Editing an antibody Fv against a Streptomyces transglycosylase SLT domain

The starting design is an antibody Fv that sits across a patch of helices and loops on a transglycosylase SLT domain-containing protein from Streptomyces. Its light chain lies mostly against the helices, while its heavy chain reaches mainly for the loops. All structures here are computed, and every effect on binding is judged from those predictions rather than measured.

The target sequence, which may be one domain of the protein, is: MSSAQYSCLSNVVYRESSWDPFATNSSSGAYGLFQALPGSKMESAGSDWRTNPLTQMRWGISYMNSRYGSPCDAWYFWQKNGWY

The starting design is: VH: EVQLQESGPSLVKPSQTLSLTCSVTGDSITSKYWSWIRKFPGNKLEYMGYILPQGNANYHPSLKSRISITRDTSKNQYYLQLNSVTTEDTATYYCASEGLDVWGAGTTVTVSS VL: DIVLTQSPATLSVTPGDSVSLSCRASQSILNYLHWYQQKSHESPRLLIKYASTRVSGIPSRFSGSGSGTDFTLSINSVETEDFGMYFCQQNDDLPLTFGGGTKLEIK

The predicted pose of the binder on its target:
Amino acid sequence: MSSAQYSCLSNVVYRESSWDPFATNSSSGAYGLFQALPGSKMESAGSDWRTNPLTQMRWGISYMNSRYGSPCDAWYFWQKNGWY
Amino acid sequence: EVQLQESGPSLVKPSQTLSLTCSVTGDSITSKYWSWIRKFPGNKLEYMGYILPQGNANYHPSLKSRISITRDTSKNQYYLQLNSVTTEDTATYYCASEGLDVWGAGTTVTVSS
Amino acid sequence: DIVLTQSPATLSVTPGDSVSLSCRASQSILNYLHWYQQKSHESPRLLIKYASTRVSGIPSRFSGSGSGTDFTLSINSVETEDFGMYFCQQNDDLPLTFGGGTKLEIK
């Protein structure tokens, strides 16, 4: 992953969870580093998704690549919309 | 092995509250999400909501004003409460584990005067 | 709400036939699509998760494909125990939703 893409990834994680792999939105139930909703869809990257930040990172990178094309595209979407 | 079983009344009168219990064995109800789903006559499935490991719940928007999902961790049970029922709430109700991979046997509830 | 549209509503086949069941999503759900079987008087059984991953213990004649908005469950050489209802379900966004079902019945 390029330095630019890592920076974009880091921005999303910071704004979503402040790098807390246990962050939970009390009203929606969004969970983890990337605030997945529902959090259980991170299971696609590993069964230990609830507690393992590396599994969450793998999921988040894969999700941003699939949904947006890249972490920077996801970050630019976030900047426009306040969510991703 | 995780097992779930629904219990509660099979007949409820209109305007009353439907209350169901899901008893869970083989896992703790604080370890994962736990769900309620119902199946209407005509085979339509509706995901009603779930309870989080933290104890708060998320609900289908159409039910939000009259649904409550709660738990009792000491009994390893979680509960469905649906207020102000009508005949359109007649369905088979299921509890299910996170990922919807283990389901209870289901309990049929008829709403009728 | 993400609407899942299953077609056909009913498939009438004889054992040994191969069939395909369709599920179409109203918006892209990537691969967050799961397939269930429900026989009369039974609870739903998870067959395929994440569009194409067969659950342990599910016969190899069941397979799933697709991504985005168009998904297919294929049954190669239908057996008599396969008759019943099939539902797709998505967990890409809340509320979680199911398709209307496809009934697989004997011709």

Residues are numbered sequentially along each chain, not by an antibody numbering scheme.

Light-chain L30 and Y32 rest against target Y63 and its neighbors, and light-chain D92 forms salt bridges with target K41 and R67. Light-chain K49 and Y50 meet target E43, and light-chain L94 lies on target L37. Heavy-chain E98 pairs with target R50, heavy-chain Y33 contacts target G39 and S40, and CDR-H2 runs along the target loop from T24 to G29. Each round makes one edit to the working design, the best so far, and is compared with it.

Round 1 makes heavy-chain Q54E in CDR-H2, and the predicted binding call is no change. The glutamine only grazes target T24, whereas the similarly sized glutamate settles against it. Threonine offers no charge to pair with, which may be why the closer fit earns nothing. The working design keeps Q54.

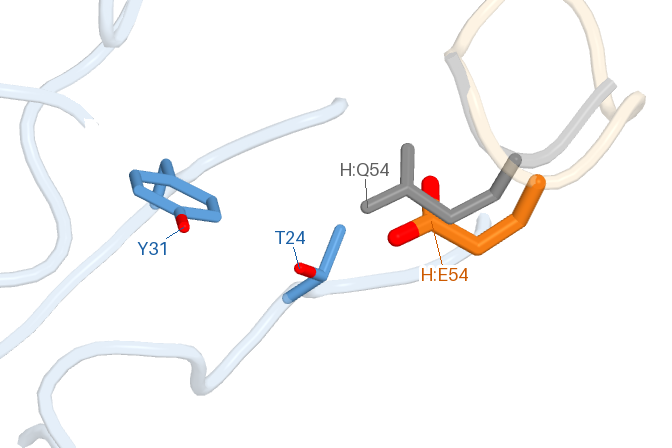
Heavy-chain Q54E near target T24 and Y31, with the old side chain in gray, the new one in orange and the target's residues in blue. Only one of the repeated predictions is pictured each time, with dashes for its possible hydrogen bonds; the description keeps to bonds found in a majority of the models.

Round 2 makes light-chain L30S in CDR-L1, and the predicted outcome for engagement of the target is a large loss. The leucine lies against target Y63, S66 and R67, where an aromatic ring and the stem of an arginine offer it a nonpolar surface. With serine, the model finds no reliable placement for the antibody. A small polar side chain probably cannot fill that space, and L30 stays.

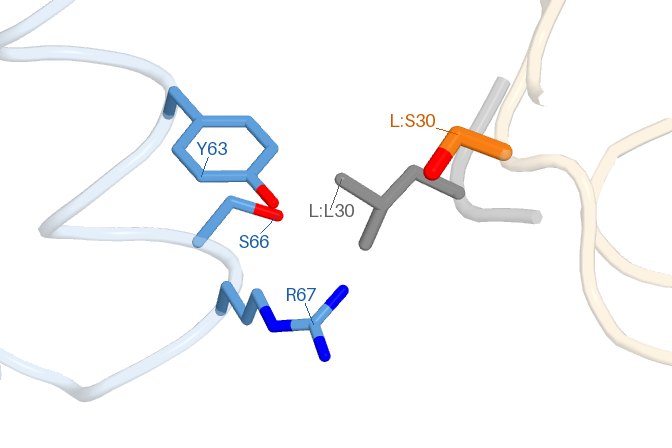
Light-chain L30S beside target Y63, S66 and R67.

Round 3 tries light-chain D92W in CDR-L3, which the model says greatly weakens the interface. The aspartate bridges the positive charges of target K41 and R67, while its backbone hydrogen-bonds to that same lysine. The tryptophan variant cannot be positioned with confidence. It is both neutral and bulky, so lost charge pairing and crowding could each contribute. The edit is dropped.

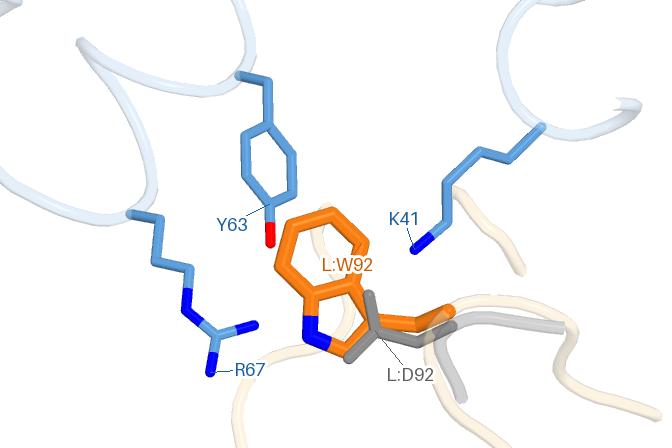
Light-chain D92W among target K41, Y63 and R67.

Round 4 makes heavy-chain N58R in CDR-H2, and predicted binding strength seems lower than for the working design. The asparagine only brushes target S27 and S28. The longer arginine rests against target S27 and hydrogen-bonds to its backbone, so the contacts do not explain the loss. An added hydrogen bond need not mean a better design, and N58 is kept.

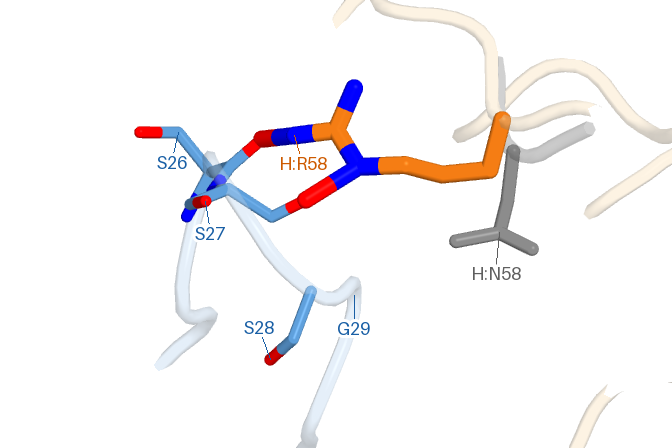
Heavy-chain N58R along target S26, S27, S28 and G29.

Round 5 brings light-chain Y32L in CDR-L1, and from what the model says, it likely diminishes binding sharply. The tyrosine nestles against target K41 and Y63 and hydrogen-bonds to target W59. With leucine, the arrangement of the complex becomes uncertain. Leucine is hydrophobic but lacks both the flat ring and the hydroxyl, which suggests that nonpolar bulk alone is not enough here. Y32 remains.

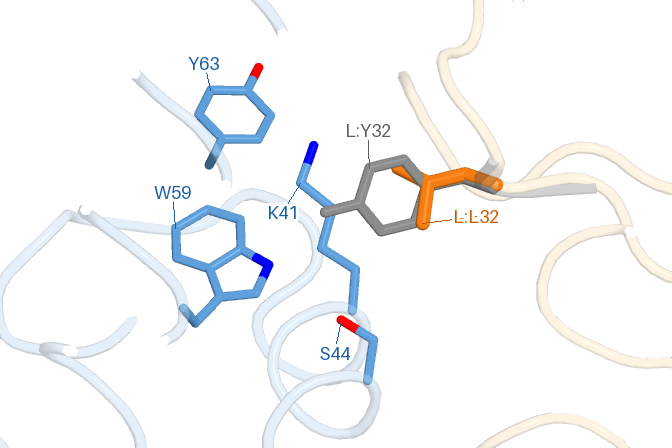
Light-chain Y32L, with the variant laid onto the earlier design's pose, near target K41, S44, W59 and Y63.

In round 6, the predicted call for heavy-chain L52E in CDR-H2 is no real change. The leucine sits against target G29, while the glutamate only skims target T24 and G29. Heavy-chain N56 also loses its hydrogen bond to the backbone of target S26. These contacts apparently contribute little, but with nothing gained, the working design keeps L52.

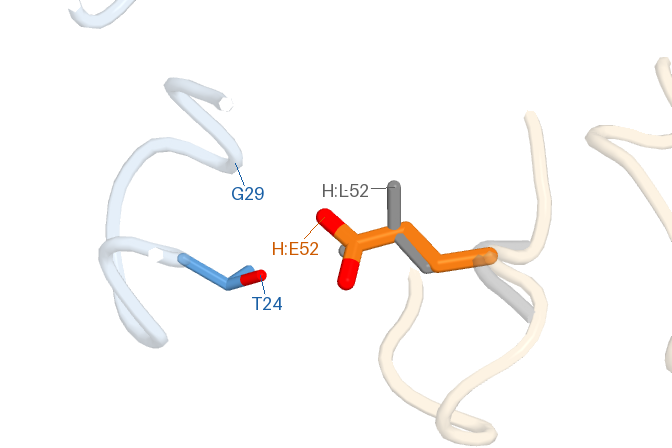
Heavy-chain L52E next to target T24 and G29.

Round 7 makes light-chain Y50R in CDR-L2, and the modelled outcome is a steep loss of engagement. The tyrosine lies across target E43 and S44 and hydrogen-bonds to the glutamate. Arginine might seem a natural partner for that acid, yet it yields no dependable complex. It may miss the flat aromatic contact, and its charge would sit near target K41 and light-chain K49, which already pairs with target E43. The edit is set aside.

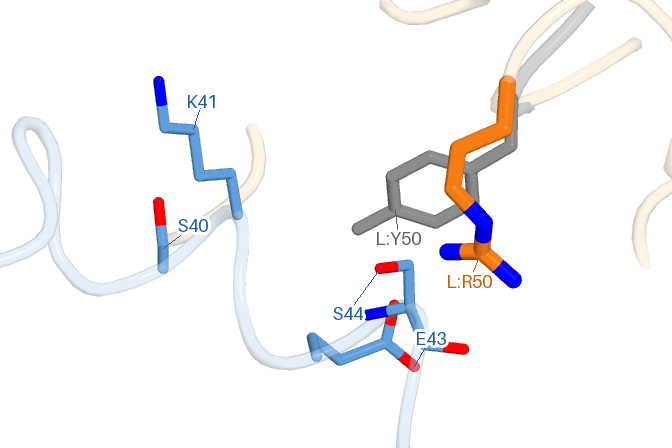
Light-chain Y50R, with the variant laid onto the earlier design's pose, by target S40, K41, E43 and S44.

Round 8 tries light-chain D92T, and the model says it weakens the interface. The aspartate's salt bridges to target K41 and R67 disappear, and the antibody adopts a different pose in which the threonine merely grazes target F22. Since threonine is small, crowding is an unlikely cause, and the missing negative charge becomes the better explanation. D92 stays.

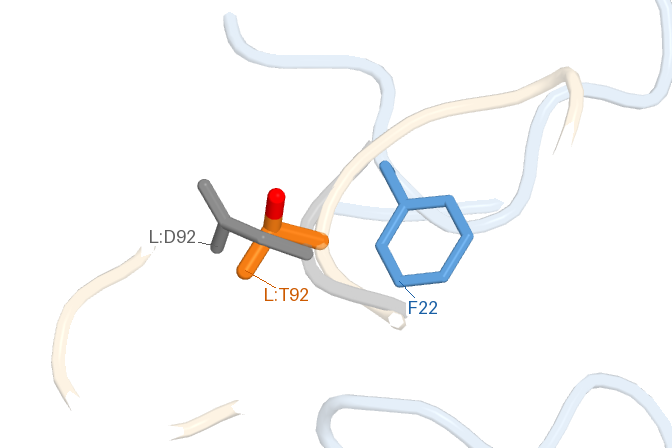
Light-chain D92T near target F22, with the old binder laid onto the new pose.

Round 9 makes light-chain N91S in CDR-L3, and predicted binding strength seems level with the working design. The asparagine has glancing contact with target P38, S40 and K41, and the shorter serine still brushes target P38 and K41. Neither appears to bear much load, so either small polar residue serves. N91 is retained.

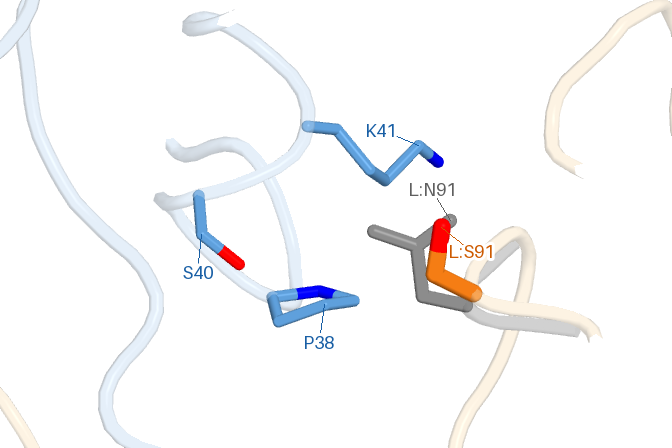
Light-chain N91S facing target P38, S40 and K41.

Round 10 tests light-chain L30Y, which by the model's account likely reduces binding severely. The leucine's fit against target Y63, S66 and R67 gives way to a complex that cannot be placed reliably. With both the smaller serine and the larger tyrosine faring badly, this spot seems to call for a nonpolar side chain of about leucine's size and shape. The edit is discarded.

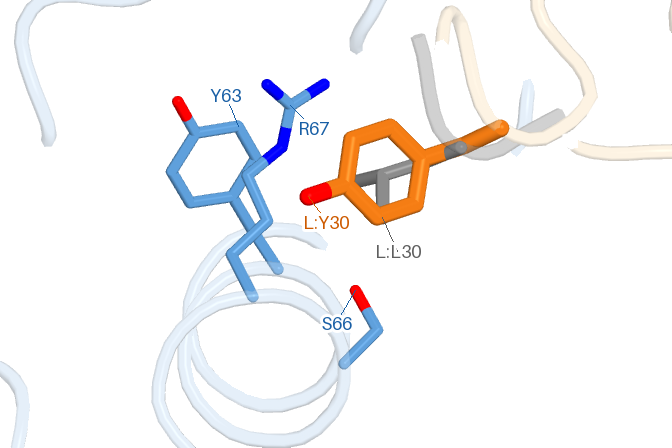
Light-chain L30Y beside target Y63, S66 and R67.

For round 11, the predicted call on light-chain Y32E is a large loss. The tyrosine's contacts with target K41, W59 and Y63 are replaced by no trustworthy arrangement at all. Glutamate could in principle pair with the lysine, but it offers no ring to the aromatic neighbors. Together with the leucine result, this points to a need for tyrosine's shape, its hydrogen bond or both. Y32 is kept.

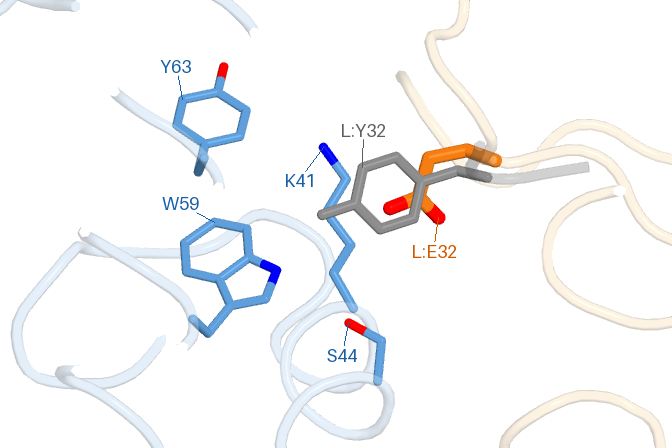
Light-chain Y32E near target K41, S44, W59 and Y63.

Round 12 makes light-chain D92R, and the computed outcome is a major loss of engagement. Where the aspartate attracts target K41 and R67, arginine would be expected to repel them, and the model settles on no clear pose. Every replacement tried here removes the acid and does worse, with the bulky ones costing most. The working design keeps D92.

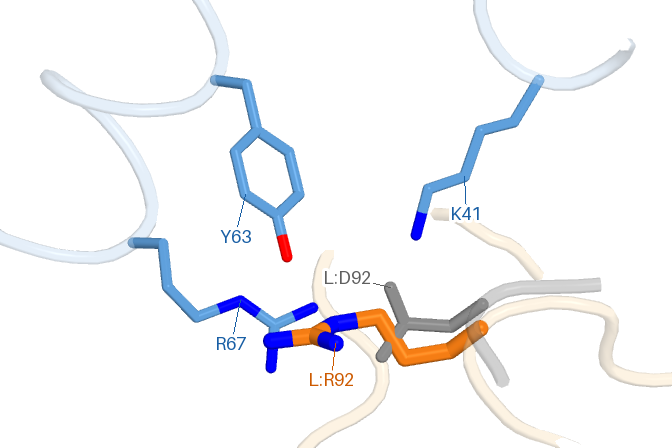
Light-chain D92R, with the variant laid onto the earlier design's pose, among target K41, Y63 and R67.

Round 13 tries heavy-chain E98Q in CDR-H3, and the model says it weakens the interface drastically. The glutamate lies against target S40 and W49 and forms a salt bridge with target R50. Glutamine has nearly the same shape without the charge, yet the antibody's placement becomes doubtful. That close comparison suggests the salt bridge is an anchor, and E98 stays.

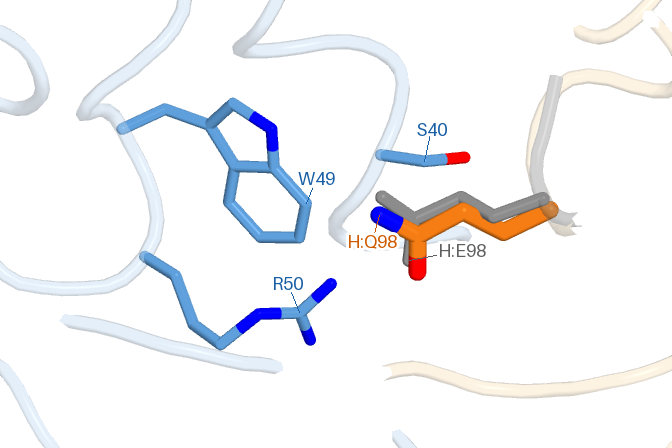
Heavy-chain E98Q, with the variant laid onto the earlier design's pose, by target S40, W49 and R50.

Round 14 makes heavy-chain Y50K in CDR-H2, and predicted binding strength seems far lower than for the working design. The tyrosine makes only light contact with target S28 and L37, but the lysine variant has no convincing pose. Such slight contacts do not account for so large a drop. Perhaps the ring supports the neighboring antibody loops, or a charge is poorly tolerated there. The tyrosine is retained.

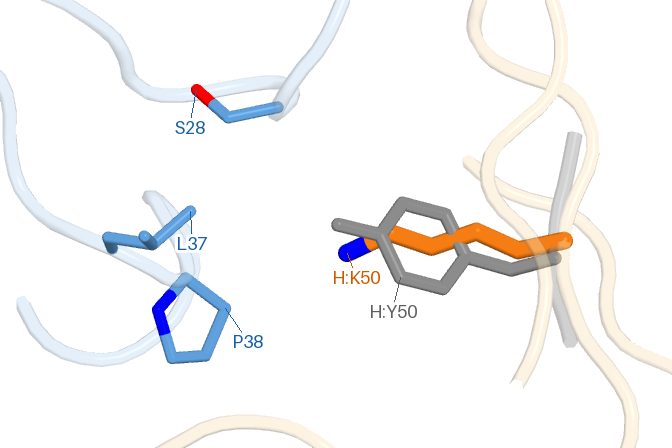
Heavy-chain Y50K near target S28, L37 and P38.

Round 15 brings light-chain N31I in CDR-L1, and from what the model says, it likely enhances binding. The asparagine has no steady contact with the target, while the isoleucine just reaches target S44. Elsewhere, heavy-chain Q54 now rests against target T24. These small changes do not fully explain the gain, though a branched nonpolar residue might steady the loop between light-chain L30 and Y32. The edit enters the working design.

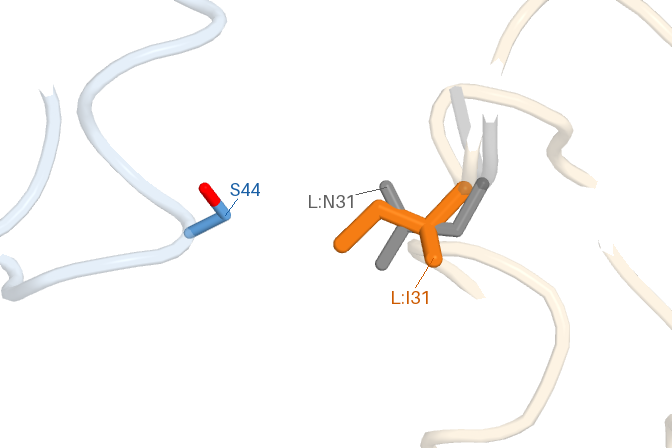
Light-chain N31I next to target S44.

In round 16, the predicted call for light-chain Y50F is a gain. Removing the hydroxyl gives up the hydrogen bond to target E43, but the ring still lies against target E43 and S44 and now meets target K41 too. Set beside the arginine result, this suggests that the aromatic ring is what counts, probably by covering the nonpolar stems of those charged side chains. The edit is carried forward with light-chain N31I.

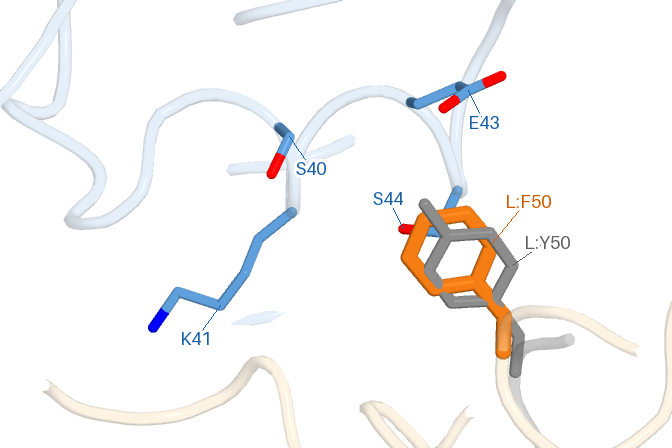
Light-chain Y50F by target S40, K41, E43 and S44.

Round 17 makes heavy-chain Y33D in CDR-H1, and the predicted outcome for engagement is an improvement. In the working design, the tyrosine has shifted from its starting contacts to rest on target G29 and hydrogen-bond to its backbone. The aspartate gives these up and only just reaches target R50. A second negative charge near that arginine may help, but no salt bridge is seen, so the explanation is tentative. The edit is kept.

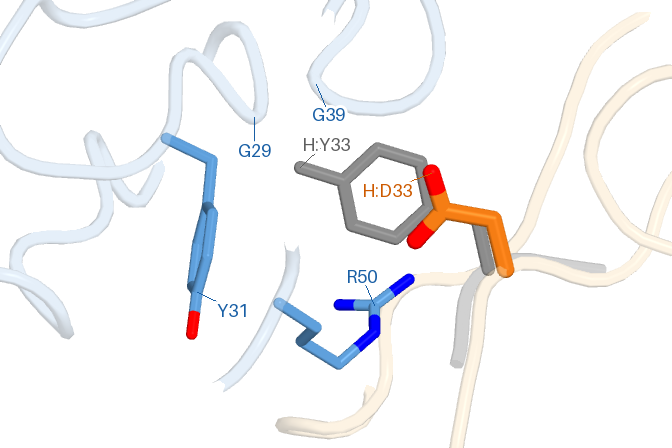
Heavy-chain Y33D among target G29, Y31, G39 and R50.

The best design overall combines light-chain N31I and Y50F with heavy-chain Y33D. It is predicted to bind far better than the start, with a confidently modelled interface. The original salt bridges persist, and there are new hydrogen bonds from heavy-chain Y50 to the backbone of target S28 and from heavy-chain Q54 to target T24.

The final design is: VH: EVQLQESGPSLVKPSQTLSLTCSVTGDSITSKDWSWIRKFPGNKLEYMGYILPQGNANYHPSLKSRISITRDTSKNQYYLQLNSVTTEDTATYYCASEGLDVWGAGTTVTVSS VL: DIVLTQSPATLSVTPGDSVSLSCRASQSILIYLHWYQQKSHESPRLLIKFASTRVSGIPSRFSGSGSGTDFTLSINSVETEDFGMYFCQQNDDLPLTFGGGTKLEIK

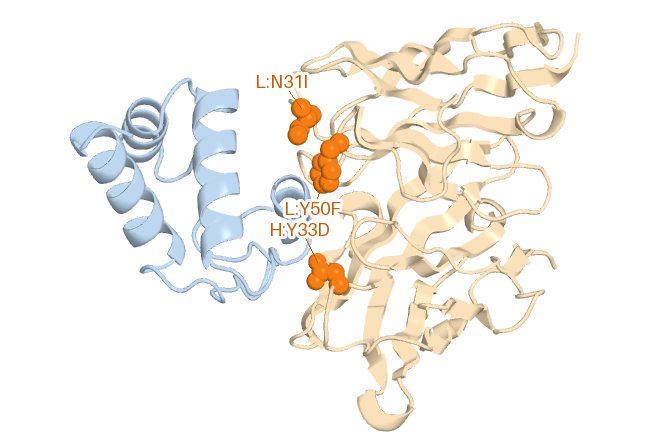
The whole final complex, with the target in pale blue, the binder in pale orange and the side chains that differ from the start as orange spheres.

Against this target, the predictions favor two acidic anchors: light-chain D92 between target K41 and R67, and heavy-chain E98 against target R50. On the helices, they favor a medium-sized nonpolar leucine at light-chain 30, a tyrosine at light-chain 32 to meet target W59 and Y63, and an aromatic ring at light-chain 50, where phenylalanine does best. Isoleucine at light-chain 31 and aspartate at heavy-chain 33 are also preferred, for less certain reasons, and heavy-chain 50 is best left as tyrosine. Heavy-chain 52 and 54 and light-chain 91 tolerate the edits tried without benefiting. The predictions argue against removing either anchoring charge, making light-chain 30 much smaller or larger, stripping the rings from light-chain 32 or 50, or introducing arginine or lysine, which fares worse at every position where it is tried.